Scientist: This site on an anti-sigma factor antagonist from Micromonosporaceae mixes greasy side chains with hydroxyls and charges. How does a binder cover the first kind without leaving the others short of water or partners? Ours is an 85-residue helical minibinder.

Target: MRVRVDRCDPDVPVIHVGGDLAYTTAAPLRTEIDQILGGGPAGLVLDFAELEFIDSTGLSVIVHAWREGQRAGIALRLHAVPRFLATILDMTGVTGLLARTATESDDLTESDRPAATA

Starting binder: SMFKANVQWIINEFKTFLDVVKDLVAQLKAEGPTPKRTALIARQEGVIRLIERTIRELEDAKENGTLEDVRNITEKFIRDILKLP

Colleague: We can compare mutations in the binder, each against the best design so far. Every structure and verdict here comes from prediction, with nothing measured.

Scientist: Is predicted binding preserved, improved or reduced following R43K+L84F?

Colleague: Greatly reduced. R43, in helix 2, rests on the target's M91, which the loop residue L84 only grazes. The variant has no reliable bound arrangement, and neither mutation can be blamed alone.

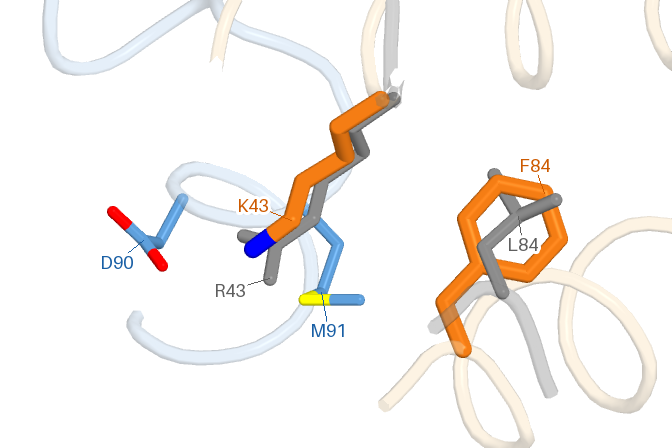
R43K+L84F near target D90 and M91, with old side chains gray, new ones orange and target residues blue. In every panel, a dashed line is a polar contact in that particular model; the text goes by what most predictions agree on, which may be fewer bonds.

Scientist: Does R71I make a better, worse or equivalent binder?

Colleague: Roughly equivalent, as modelled, so R71 stays. In helix 3, arginine lies against the target's Y23, while isoleucine meets its T24. The binder's E13 also gains a hydrogen bond to target H64, without any clear net benefit.

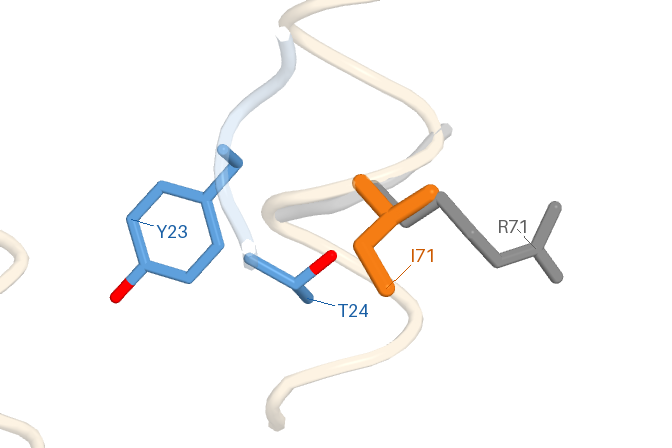
R71I beside target Y23 and T24.

Scientist: Is L24Y expected to enhance or reduce affinity?

Colleague: It is expected to enhance it. Leucine, in helix 1, reaches only the target's G93, whereas tyrosine also covers its G96, L97 and R100. Glycines leave room for a broad ring to lie close, which probably helps. L24Y is carried forward.

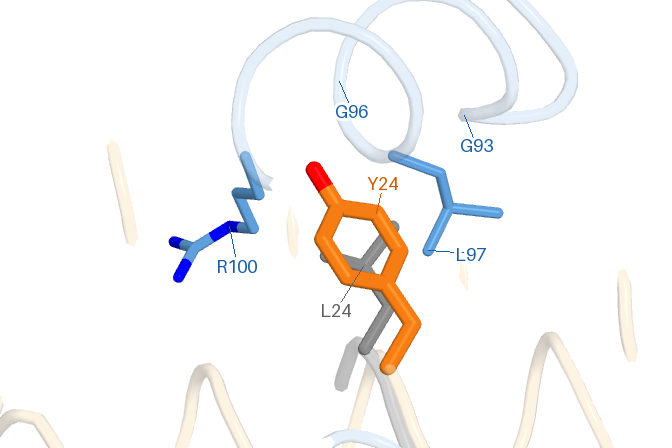
L24Y with target G93, G96, L97 and R100.

Scientist: Would E75K bind less well than the best design so far?

Colleague: Yes, far less well, by prediction. Both side chains reach from helix 3 to the target's F53, but the binder's I10 and R71 lose their contacts with target T57 and Y23. Reversing the charge may disturb how the helices sit.

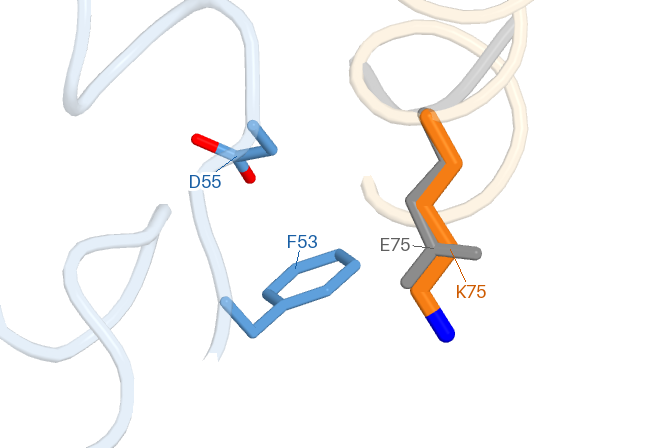
E75K near target F53 and D55.

Scientist: Would I78Y tighten or loosen the grip?

Colleague: Loosen it sharply, in the model. Isoleucine, in helix 3, fits against the target's D55, S56 and I88. Tyrosine keeps these, adds target I54 and hydrogen bonds to the D55 backbone. However, the binder's T74 loses hydrogen bonds to target D55 and S56, suggesting that the larger ring displaces its neighbour.

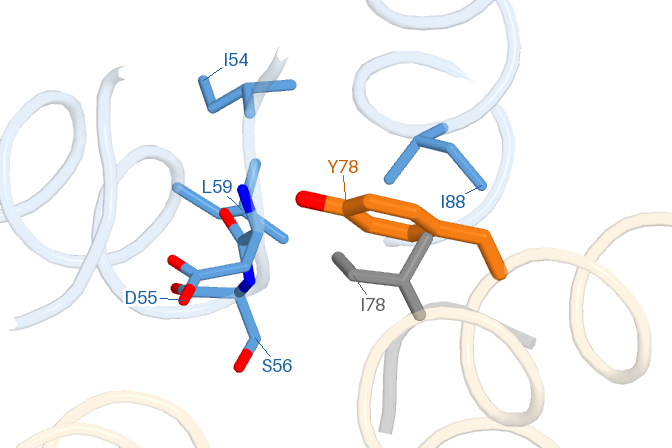
I78Y among target I54, D55, S56, L59 and I88.

Scientist: Suppose Q44L is introduced. Is binding predicted to drop?

Colleague: No, it's predicted to rise. Glutamine, in helix 2, hydrogen bonds to the backbone of target M91. Leucine gives that up and only brushes target T92 and G93, but the binder's F17 gains contact with T92. The benefit may come from better packing nearby. Q44L joins L24Y.

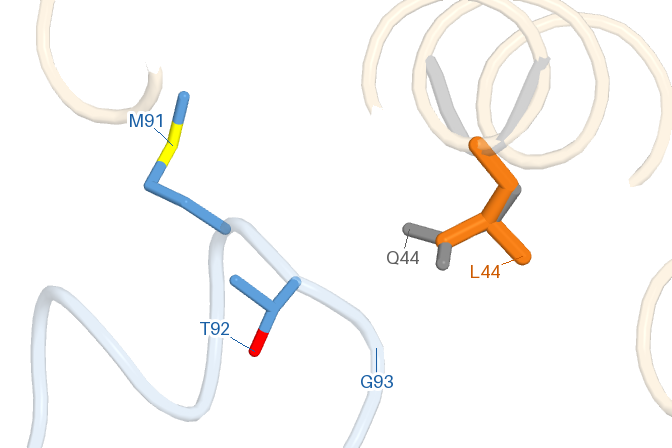
Q44L beside target M91, T92 and G93.

Scientist: Does L28R+R71L preserve, improve or reduce binding?

Colleague: It reduces predicted binding. L28, in helix 1, skims the target's R100, and arginine there brings two positive charges together. R71 has no consistent partner in this design, while leucine meets target Y23. Repulsion is a plausible cause, though this round doesn't separate the mutations.

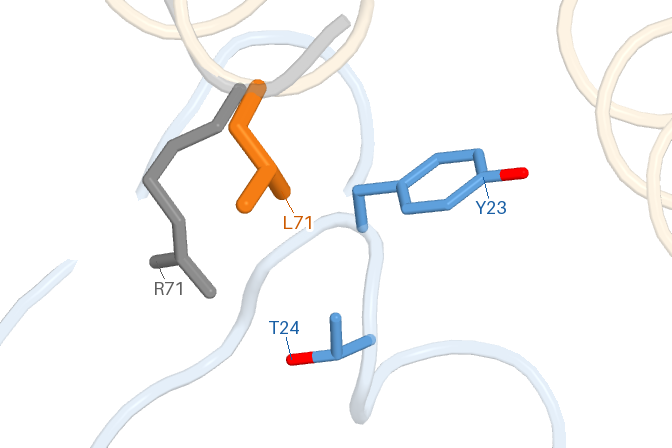
R71L near target Y23 and T24.

Scientist: How does W9M rate: better, worse or equivalent?

Colleague: A worse binder, by prediction. The tryptophan in helix 1 spans the target's A26, A27, R30 and T57. Methionine hardly reaches R30, so a slender, flexible chain seems a poor substitute for the broad ring.

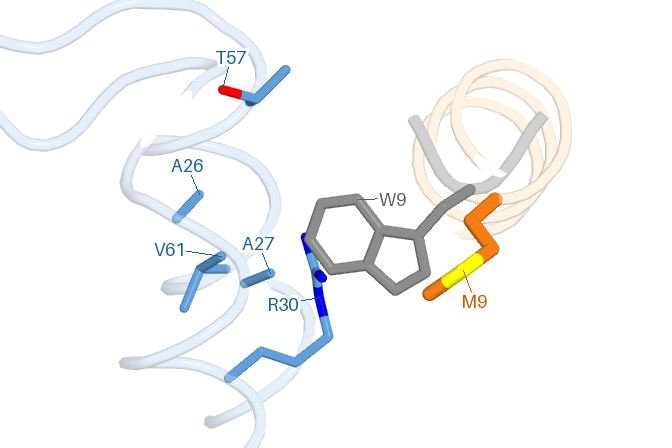
W9M with target A26, A27, R30, T57 and V61.

Scientist: Should we expect W9V to enhance or reduce affinity?

Colleague: Expect a reduction. Valine likewise keeps only a glancing contact with target R30. Both replacements are hydrophobic, which suggests that this position also needs size and reach.

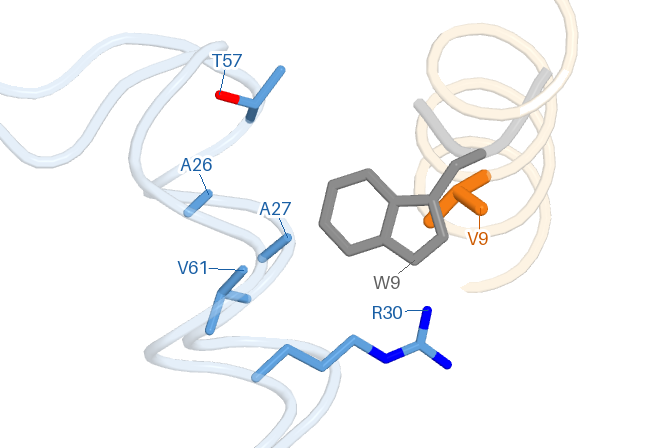
W9V with target A26, A27, R30, T57 and V61.

Scientist: Would the V47S variant bind less well?

Colleague: Yes, much less well, as computed. Valine, in helix 2, lightly touches the target's M91 and T92. Serine hydrogen bonds to the T92 backbone, but the binder's W9, F17 and Y24 each lose some packing. The new bond and other added contacts apparently don't compensate.

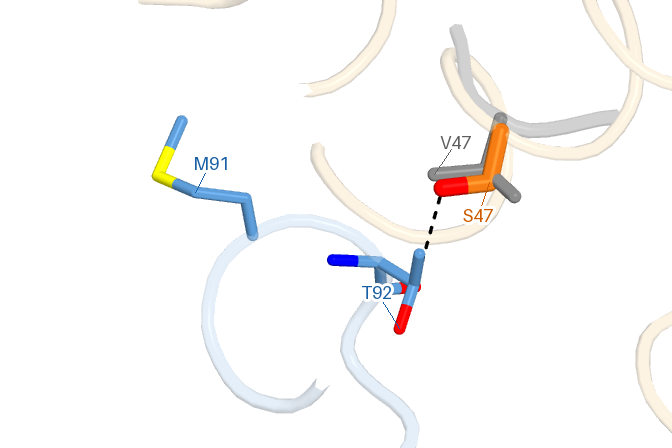
V47S beside target M91 and T92.

Scientist: Does F17L tighten or loosen the hold on the target?

Colleague: It loosens the predicted hold greatly. From helix 1, phenylalanine contacts the target's L59, S60, V63 and T92, and leucine retains only V63. It is probably too small to bridge this patch.

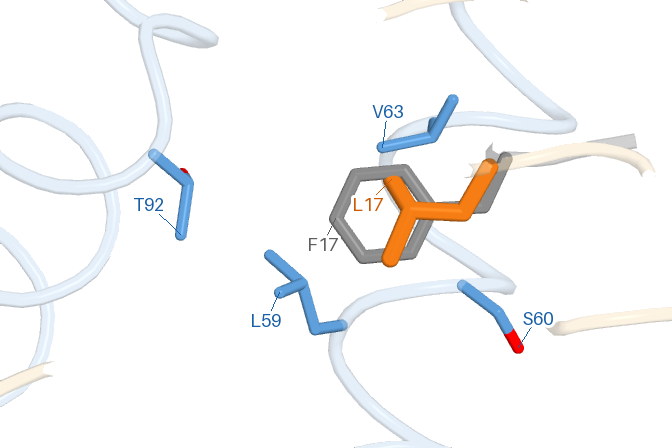
F17L among target L59, S60, V63 and T92.

Scientist: With T74R+I81Y, is binding predicted to drop?

Colleague: Yes, it's predicted to drop steeply. In helix 3, T74 hydrogen bonds with the target's D55 and S56, and I81 leans on its T92. No dependable complex emerges for the variant. Both replacements are bulkier, so either could cause crowding.

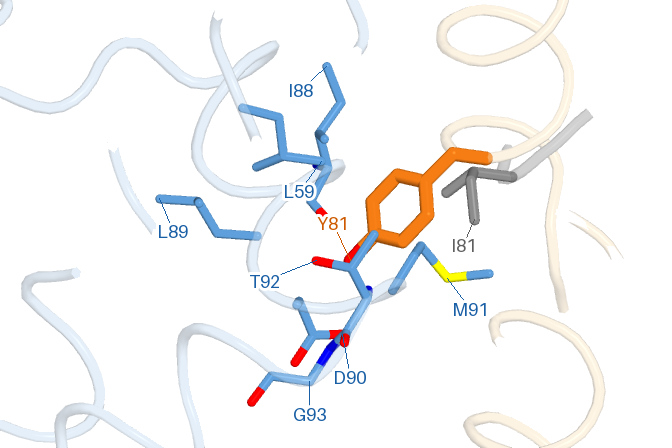
I81Y, overlaid on the earlier design's pose, near target L59, I88, M91 and T92.

Scientist: Is binding preserved, improved or reduced after V20D+I81Q?

Colleague: Heavily reduced, in the prediction. V20, in helix 1, nestles against the target's V63, W66 and R67. Making both it and I81 polar leaves the binder's placement uncertain. Burying such groups without partners is costly, which could apply to either mutation.

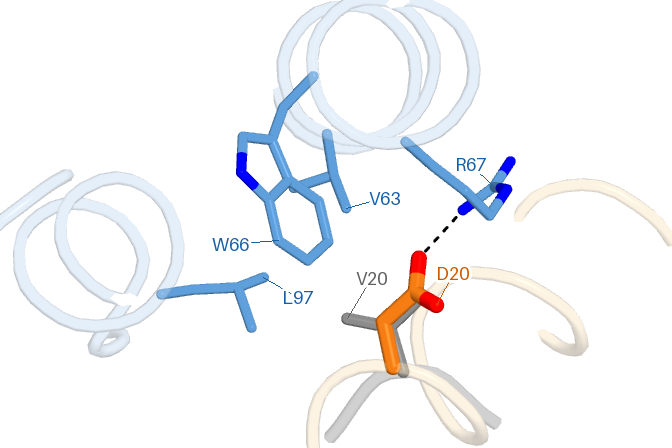
V20D near target V63, W66, R67 and L97.

Scientist: Evaluate T74H+I81W: better, worse or equivalent?

Colleague: A far worse binder, as modelled. Rings replace the compact side chains facing target D55 and T92, and there is no trustworthy docking to read new contacts from. Crowding is again plausible, but neither position is tested alone.

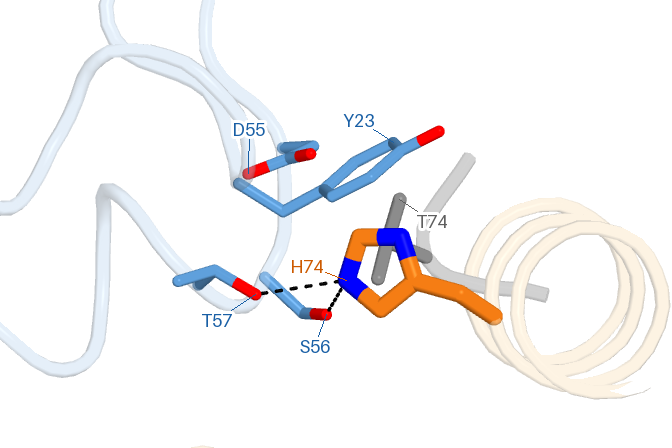
T74H beside target Y23, D55, S56 and T57.

Scientist: Is F77R likely to be affinity-enhancing or affinity-reducing?

Colleague: It's expected to be strongly reducing. Both residues sit against target S56 from helix 3, and the binder's F14 even gains contact with target T57. The contacts don't explain the loss, though partly burying a charge might.

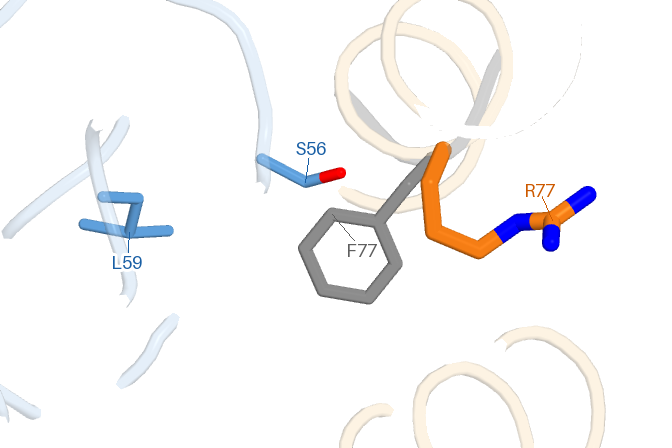
F77R near target S56 and L59.

Scientist: Would F17S bind less well than the best design so far?

Colleague: Yes, predicted binding is far weaker. Serine only skims the target's S60 and V63 and loses its L59 and T92. As with leucine, the missing ring seems to leave this patch poorly covered.

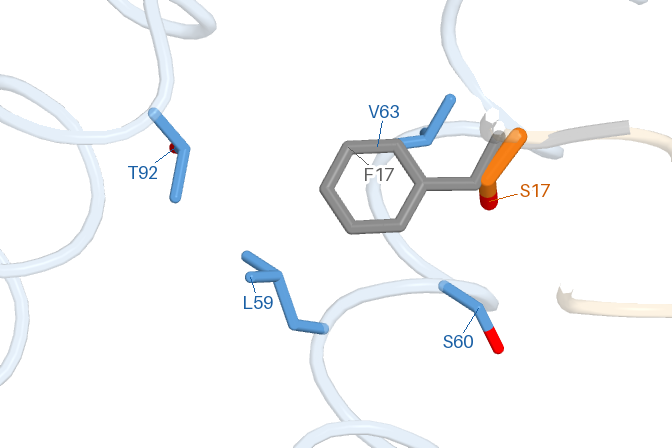
F17S among target L59, S60, V63 and T92.

Scientist: Would V20E+R43Y tighten or loosen the grip?

Colleague: Loosen it severely, by prediction. The pair puts a charge at valine's largely nonpolar contact and removes an arginine that here lies on target M91 and hydrogen bonds to the target's D90 backbone. The variant can't be placed with confidence, and either change may be responsible.

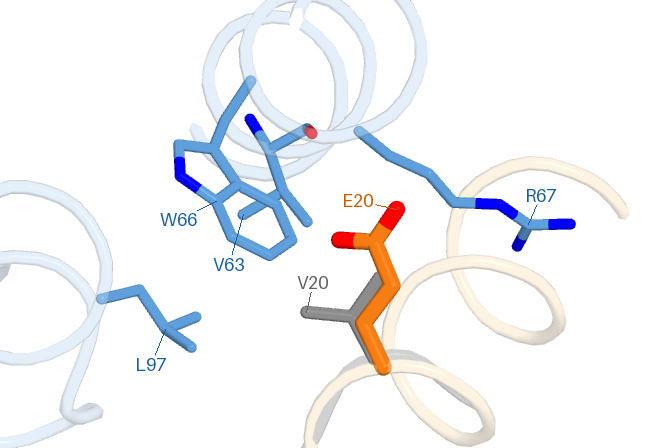
V20E, overlaid on the earlier design's pose, near target V63, W66, R67 and L97.

Scientist: Assume F14Q+F77L is introduced. Is binding predicted to fall?

Colleague: No, it's predicted to rise. F14, in helix 1, rests on the target's S56 and S60, whereas glutamine hydrogen bonds to both. L77 keeps the contact with S56, and the binder's E13 gains a backbone hydrogen bond to S60. An amide plausibly suits these serines better than a ring, but the credit belongs to the pair, and both are kept.

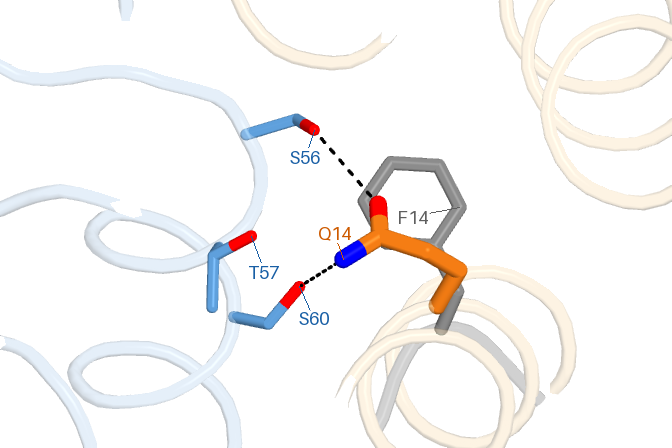
F14Q with target S56, T57 and S60.

Scientist: Would the V20L variant bind less well?

Colleague: Yes, far less well in the model. Leucine touches the target's V63, W66 and R67, as valine does, but the binder's E13 and Q14 lose their hydrogen bonds to target S60. The extra length may nudge helix 1 out of place.

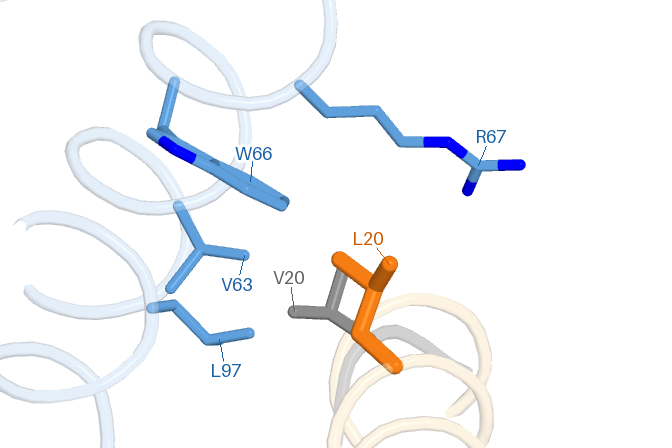
V20L near target V63, W66, R67 and L97.

Scientist: Which design ranks highest overall?

Colleague: The one carrying F14Q+L24Y+Q44L+F77L. It is predicted to bind far better than the start, with a confidently modelled interface.

Final binder: SMFKANVQWIINEQKTFLDVVKDYVAQLKAEGPTPKRTALIARLEGVIRLIERTIRELEDAKENGTLEDVRNITEKLIRDILKLP

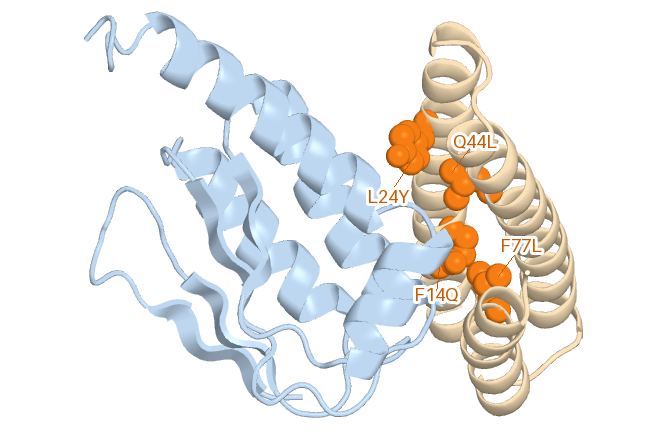
The final complex, with the target pale blue, the binder pale orange and side chains that differ from the start as orange spheres.

Scientist: So what does this target want from a binder?

Colleague: Along helix 1, the predictions favor aromatic rings that each span a patch: W9 over target A26, A27, R30 and T57, F17 over target L59, V63 and T92, and Y24 around target G93 and G96. They favor a small, nonpolar V20 and, together with L77, a hydrogen-bonding Q14 facing the target's serines. The binder's E13 and E31 form salt bridges with target R30 and R100, though neither is varied.

In helix 2, they favor nonpolar L44 and V47 near target T92. In helix 3, they favor keeping E75, a compact I78 and the hydrogen bonds from T74 to target D55 and S56. R43, T74 and I81 look worth retaining, but they are only changed in paired mutations.

The predictions argue against shrinking the binder's rings at 9 and 17, adding bulk at 20 or 78, and placing positive charge at 75 or 77. Less certainly, they argue against an acid at 20 or an arginine at 28. A new hydrogen bond is not enough by itself: V47S and I78Y each add one, lose contacts elsewhere and rank far lower.